Editing a Minibinder Against a Marinobacter Rhodanese-Like Protein

The target is a rhodanese-like domain-containing protein from an unclassified Marinobacter. The patch used here sets a mixed chemical problem: greasy side chains and prolines lie among charged residues of both signs, so a binder has to bury oily surface while placing each charge beside an opposite one. The structures and binding effects described below are plausible, but all of them are computed predictions, and none has been measured.

Target sequence: MRLLLSVLLITFGLSFHASADEALSLTPQETYDLVQTQGDQMLFIDVRDPVEIMFIGFTDVADKNIPFMLADRSKFLSDKGRFAMHPNPDFTASVEQALKDKGLSKDALIVTMCRSGSTRGKPSADFLLERGFTNVKYIDHGFQGSSSKEGKKAGMRIVNGWQNDGLPWSMTLNPEKIYQP

Starting binder sequence: MSFSEMENLSPEDRARIKKYVAEHPEEFTPKELEALNAMLASEDLEEFFEKHPAYAMIVYVLLKKLFKDGRINQ

Here is the predicted structure of the unmutated complex.
Amino acid sequence: MRLLLSVLLITFGLSFHASADEALSLTPQETYDLVQTQGDQMLFIDVRDPVEIMFIGFTDVADKNIPFMLADRSKFLSDKGRFAMHPNPDFTASVEQALKDKGLSKDALIVTMCRSGSTRGKPSADFLLERGFTNVKYIDHGFQGSSSKEGKKAGMRIVNGWQNDGLPWSMTLNPEKIYQP
Amino acid sequence: MSFSEMENLSPEDRARIKKYVAEHPEEFTPKELEALNAMLASEDLEEFFEKHPAYAMIVYVLLKKLFKDGRINQ
């Protein structure tokens, strides 16, 4: 009996130590629920490249697509098997304009979503926090989550993320929201 | 300045940037200095920017402004 209580305390302590990274992130479901209840008081942006979105899908629950990085198909990275990605130099100004269009200040909740959460979601949130936006989070696992490692579907992105969690999305893009340079 | 040009800064341009930052540290926030110094310490800028997208954004915005305003190379 007393040994089980000690295990619970250790488990509780481990959760406490992990909370700092989790405090910056939201799940897809948490983000959906926030938009349903307080969407007018926050900004939800998709920070993927619009060509990426055209082939993968978009959610109209997001307010706008504001790319953090843009694909450069003129430069192929042979060692990585993909095209280069370059930062969008207008990212901050575009976020400021989107807040202004909603009547929000830099203190409003901003949630960023990329494909998997880690490569553009978290970095874009970190970047905005450094630029004086005071309440920024990213969506853990992003829009499409991660690849399955096992079975006949190995390599397919079917593990976690907005799309795999069954939240609203479509292949029909909204021209009012999709980034057009 | 394009991002491709920034990924391929000459040793001369890197030296000019290093000199400018050393002479005008008050023009940069601590995070901007951190990003610039990390970039200047890197031997492979393409790899550095790939691994550090937030630093890539910070450095790109700063260098575009500095080159546009003529504070470097004029």

On the target, F68, M69, M85, P87, F91 and F127 offer nonpolar surface. K75, K80, R82, R120 and R131 bring positive charge, while D79, D126 and E130 bring negative charge. The 74-residue binder met this patch in the starting model with several helices. Its F3 and Y60 lay against target prolines, M57 sat in the greasy area, and E7, E32, E46 and E50 paired with target lysines or arginines. This was the first baseline. Each variant below was compared with the baseline of its moment, and an edit was carried forward only if it became part of a new one.

1. The first variant carried Y60W, on the binder's helix 5. It was predicted to be harmful, so Y60 stayed. In the baseline, the tyrosine rested against the target's P87 and P89. Tryptophan is also aromatic but bulkier, and the extra size may not have suited this spot. The model did not place the new side chain reliably, so its contacts are unknown.

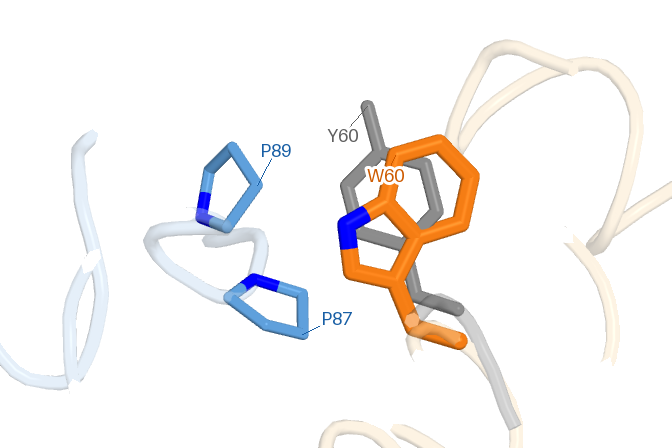
Binder edit Y60W near target residues P87 and P89, with the old side chain in gray, the new one in orange and the target in blue. Dashes in these pictures mark polar contacts in a single prediction; some don't hold up in repeat predictions, and the text doesn't count them.

2. Next came M57N, also on helix 5. Computed binding went down, and the baseline was unchanged. M57 had been a hub, touching the target's F68, P87, N88, F91 and F127. Asparagine is shorter and polar, so it was probably a poor match for such a largely nonpolar pocket. Its own position could not be modelled with confidence.

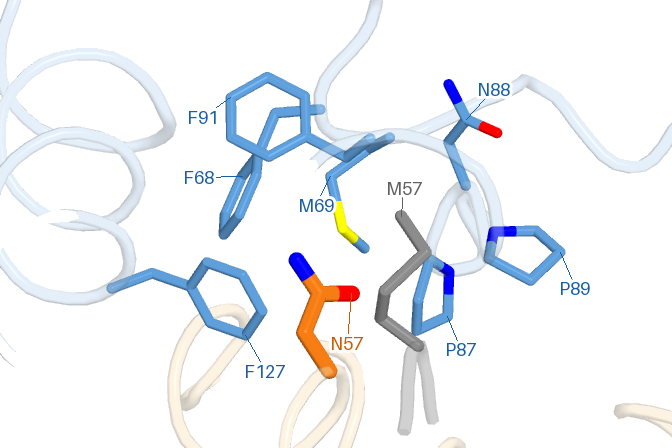
Binder edit M57N beside target residues F68, M69, P87, N88, P89, F91 and F127.

3. The same position was then given a nonpolar replacement, M57I. This variant was inferior by the score, and M57 was kept. Isoleucine is as oily as methionine, so lost greasiness cannot be the explanation. Its shorter, branched shape may have filled the space between F68, P87, F91 and F127 of the target less well, although no trustworthy placement was available to check this.

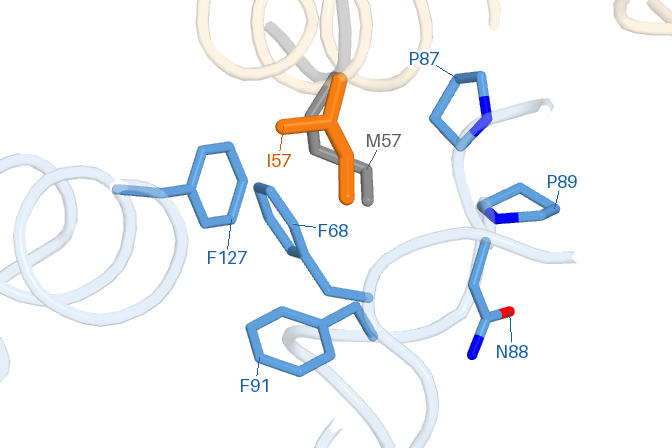
Binder edit M57I beside target residues F68, P87, N88, P89, F91 and F127.

4. Four edits arrived together: E50D on helix 4, with M57L, I58A and Y60L on helix 5. As a set they were predicted to be harmful, and none was carried forward. In the baseline, E50 lay along the target's K80 and paired with R82, I58 touched F127, and M57 and Y60 made the contacts already described. Each edit shortened a side chain or changed its shape, which may have thinned the packing. The model settled on no dependable arrangement for the four, and the set cannot show which edit did the damage.

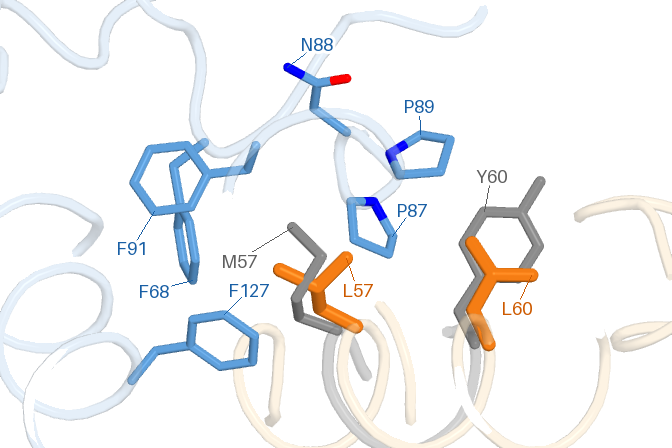
Binder edits M57L and Y60L beside target residues F68, P87, N88, P89, F91 and F127.

5. K31E reversed a charge on the binder's helix 3. Computed binding went down, so K31 remained. The lysine had been lying against the target's E130, where opposite charges are compatible. Glutamate would bring a second negative charge to that neighborhood, and repulsion is a likely reason for the loss. Where the new side chain would sit was left uncertain.

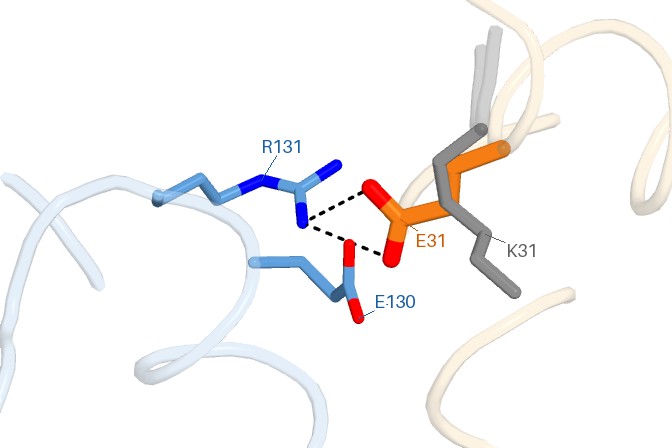
Binder edit K31E near target residues E130 and R131.

6. P53F changed a residue on helix 5. The variant was superior by the score, and F53 entered the baseline. The proline had touched only the target's P123. The phenylalanine instead lay against M69, M85 and R120, a broader and mostly nonpolar surface that a large aromatic ring could plausibly cover better. Nearby, the binder's E50 gained packing on L77 and A84 and a hydrogen bond to the backbone of M85.

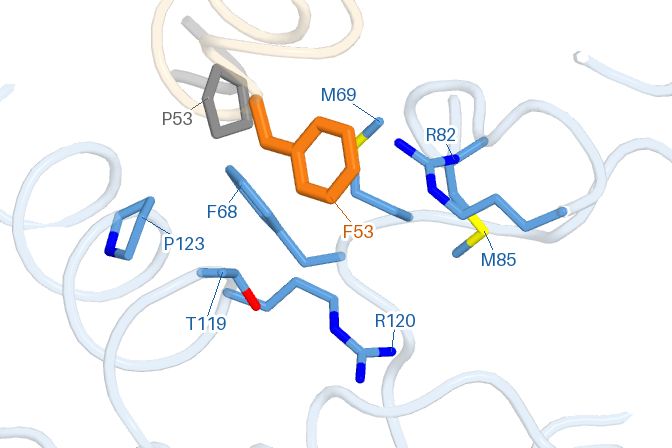
Binder edit P53F among target residues F68, M69, R82, M85, T119, R120 and P123.

7. E7W replaced a charged residue on helix 1 with a large aromatic one. It was predicted to be harmful, and E7 was retained. Here the model did show the new contacts: W7 lay against the target's K75 and A84, and the binder's E46 also gained packing on L77. What disappeared was the salt bridge from E7 to K75. The added packing apparently did not make up for that lost charge pair.

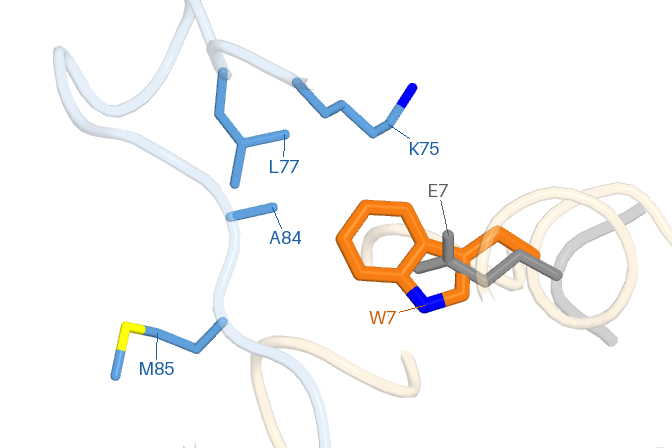
Binder edit E7W near target residues K75, L77, A84 and M85.

8. Another set combined E7T on helix 1, K31E on helix 3, E46M on helix 4 and F53G on helix 5. Computed binding went down sharply, and the baseline stood. Before the edits, E7 and E46 both paired with the target's K75, K31 lay against E130, and F53 covered M69, M85 and R120. The set removed two negative charges, reversed a positive one and erased an aromatic side chain, so losses of both charge pairing and packing are plausible. Their separate shares cannot be told apart, and the remodelled contacts were not reliable.

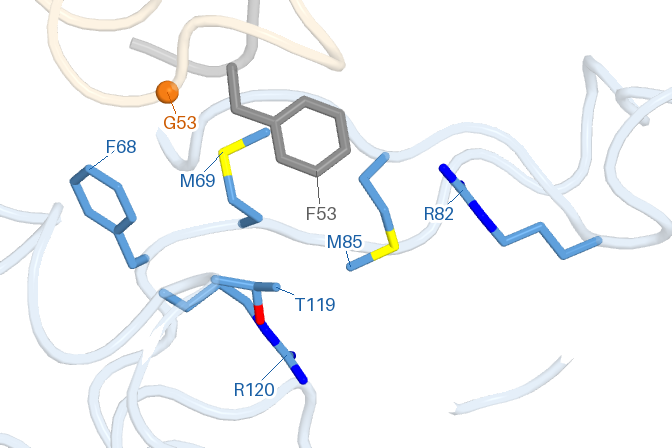
Binder edit F53G beside target residues F68, M69, R82, M85, T119 and R120.

9. T29H fell in a binder loop. It was predicted to be strongly harmful, so T29 stayed in place. The threonine had formed a hydrogen bond with the target's E130. Histidine can also form hydrogen bonds, but it is considerably larger and may not have fitted the same space. With no dependable position for H29, the contacts do not explain why the predicted loss was so large.

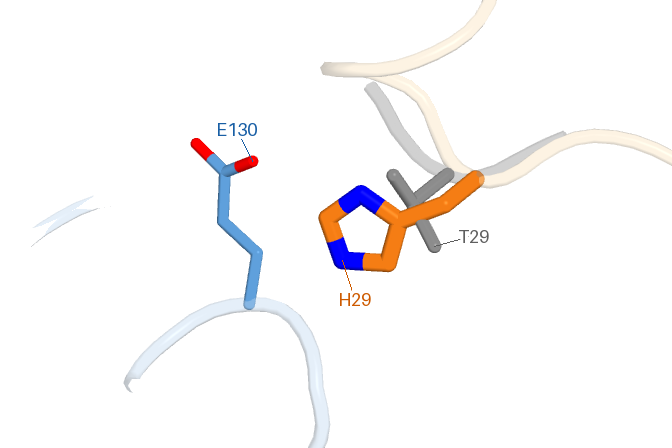
Binder edit T29H near target residue E130.

10. F3L acted at the start of helix 1. The variant was far inferior by the score, and F3 was kept. The phenylalanine had rested on the target's H86 and P87. Leucine is still nonpolar but lacks an aromatic ring, and that flat, broad surface may be what the site rewards. The model gave no firm view of how leucine would sit.

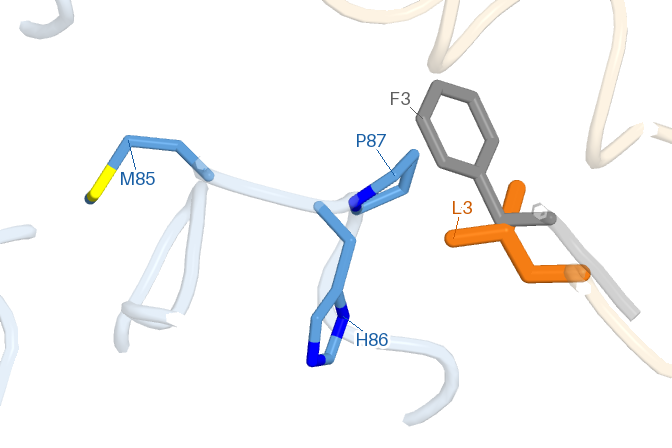
Binder edit F3L near target residues M85, H86 and P87.

11. E32F exchanged a charge for an aromatic ring on helix 3. Computed binding went down by a large margin, leaving E32 in the baseline. That glutamate had formed a salt bridge with the target's R131. Phenylalanine carries no charge to answer the arginine, which probably accounts for at least part of the drop. Any replacement contacts remained unresolved.

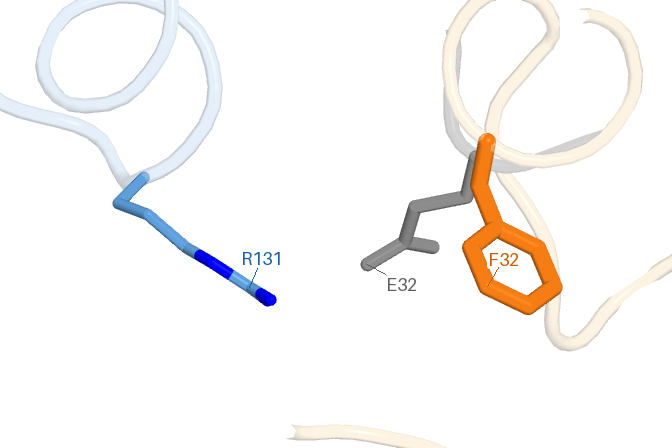
Binder edit E32F near target residue R131, with the variant laid onto the earlier design's pose.

12. E50R reversed the charge at a now busier position on helix 4. It was predicted to be very harmful and was not carried forward. E50 had been packing on the target's L77 and A84, pairing with R82 and bonding to the backbone of M85. Arginine would put a positive charge near R82 and K80, so repulsion is a reasonable inference. The model could not place it convincingly.

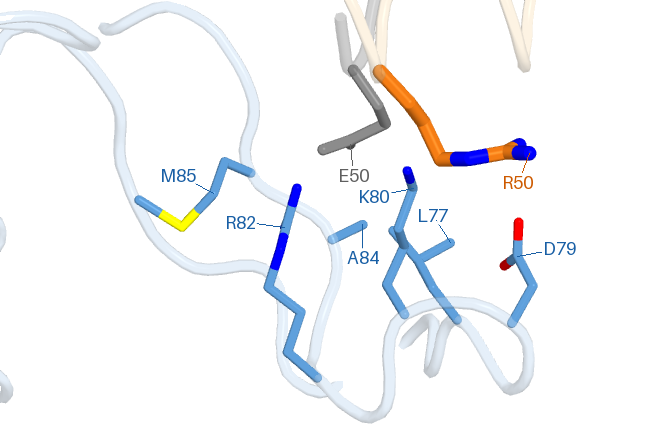
Binder edit E50R among target residues L77, D79, K80, R82, A84 and M85.

13. A54L enlarged a small side chain on helix 5. Computed binding went up by a wide margin, and L54 joined the baseline. The alanine had touched only the target's P123. Leucine kept that contact and added D126 and F127, so greater nonpolar reach, especially toward the phenylalanine, is a likely source of the gain. The model also brought the binder's E32 close to the like-charged E130, a possible cost that did not prevent the improvement.

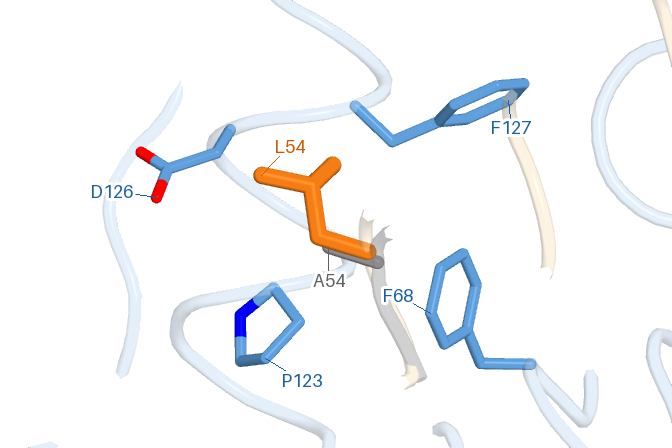
Binder edit A54L near target residues F68, P123, D126 and F127.

14. N73S changed a loop residue near the binder's end. It was predicted to be harmless, with essentially no change in the score, and N73 was kept. Neither asparagine nor serine held a lasting contact with the target. Exchanging one small polar residue for another away from the interface would be expected to matter little.

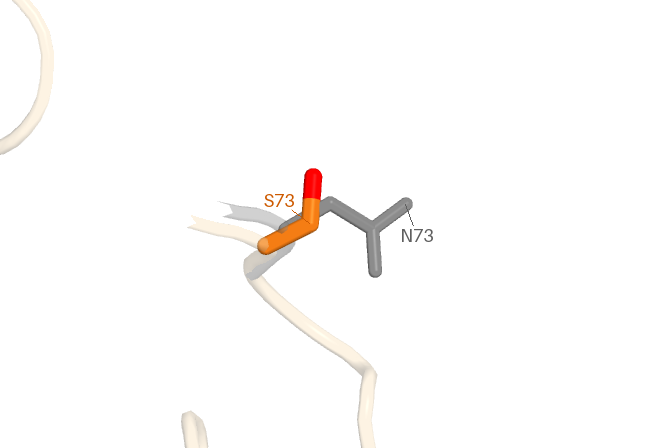
Binder edit N73S, with no target residue close enough to be drawn.

15. This set joined R14K on helix 2, E50Q on helix 4, and I58L and L62I on helix 5. Together they were predicted to be helpful, and all four entered the baseline. Positions 14 and 62 had no steady target contact before or after. Q50 kept its packing on the target's L77 and A84 and its bond to the backbone of M85, while a hydrogen bond to R82 replaced the salt bridge. L58 still touched F127 and now reached E130 as well. The extra packing may have helped, but the set does not isolate any one edit.

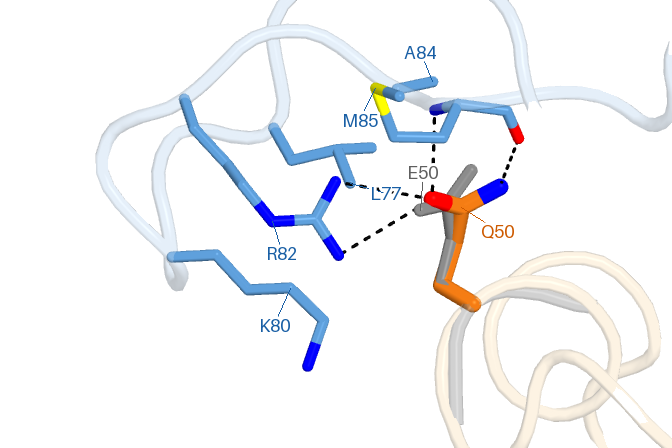
Binder edit E50Q among target residues L77, K80, R82, A84 and M85.

16. E46Q neutralized another glutamate on helix 4. The variant was far inferior by the score, and E46 remained. It had formed a salt bridge with the target's K75. Glutamine is similar in size but uncharged, so the loss of that charge pair is the simplest explanation. No reliable contacts were seen for Q46.

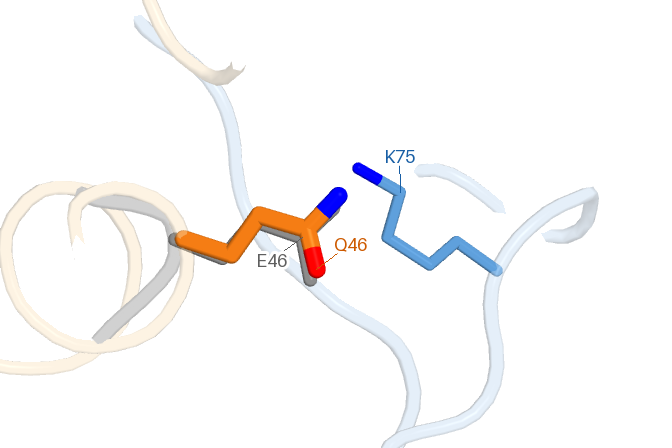
Binder edit E46Q near target residue K75, with the variant laid onto the earlier design's pose.

17. The last set held E47L and Q50N on helix 4, with L54K and M57K on helix 5. It was predicted to be severely harmful, and nothing was carried forward. In the baseline, E47 paired with the target's K80 despite lying near D79, Q50 bonded to R82 and the backbone of M85, L54 packed on P123, D126 and F127, and M57 packed on F68, P87 and F127. Two lysines in greasy surroundings probably hurt, yet the blame cannot be divided, and the new arrangement was unclear.

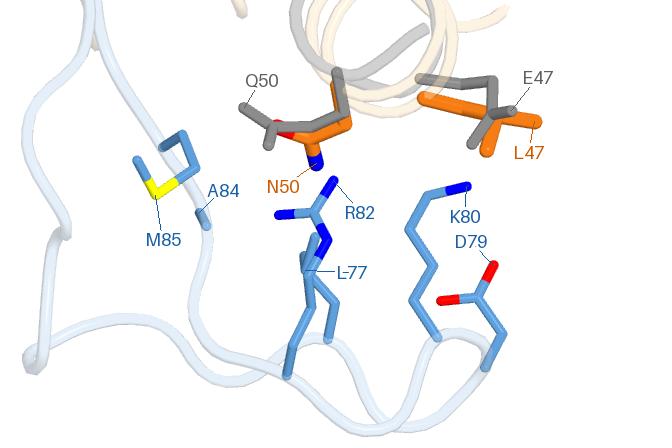
Binder edits Q50N and E47L among target residues L77, D79, K80, R82, A84 and M85, with the variant laid onto the earlier design's pose.

The overall best was therefore the baseline formed by variant 15. It differs from the start by R14K, E50Q, P53F, A54L, I58L and L62I, and its computed binding is far better than that of the starting design.

Final binder sequence: MSFSEMENLSPEDKARIKKYVAEHPEEFTPKELEALNAMLASEDLEEFFQKHFLYAMLVYVILKKLFKDGRINQ

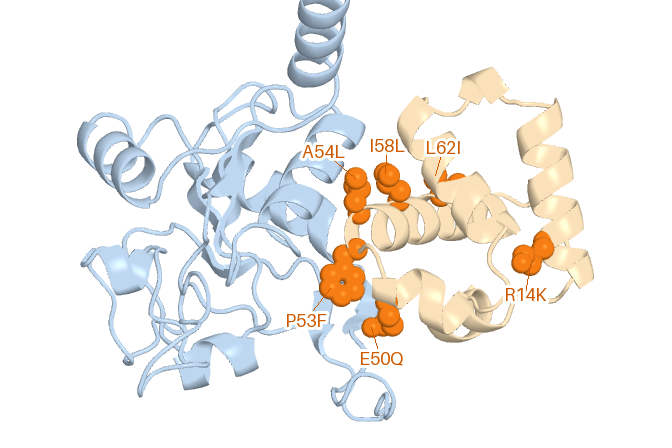
The whole final complex, with the target in pale blue, the binder in pale orange and the side chains that differ from the start as orange spheres.

What this target wants from a binder, as far as the predictions favor anything, is nonpolar packing from helix 5 framed by well-matched charges. At position 53, a large aromatic side chain was favored over proline, facing the target's M69, M85 and R120. At 54, leucine was favored over alanine, reaching P123, D126 and F127. Position 57 favored methionine: asparagine and isoleucine each scored worse alone, while leucine and lysine appeared only in losing sets. Tyrosine at 60 and phenylalanine at 3 were favored beside the target's prolines, and neither a bulkier aromatic at 60 nor a leucine at 3 was an adequate substitute. Leucine at 58 is a reasonable choice, but its support comes from a set.

Around that core, the predictions favor glutamate at 7 and 46 facing K75, glutamate at 32 facing R131, and lysine at 31 beside E130. T29 also appears worth keeping. Position 50 is more subtle: glutamine did well within a set, whereas arginine alone did badly, so a side chain able to hydrogen-bond without adding positive charge seems suitable. E47, paired with K80, is best left alone, though only a combined variant tested it.

The things to avoid are reversed charges, greasy replacements for paired glutamates, and polar or shrunken side chains in the nonpolar core. Residues away from the target, such as N73, offer little predicted leverage.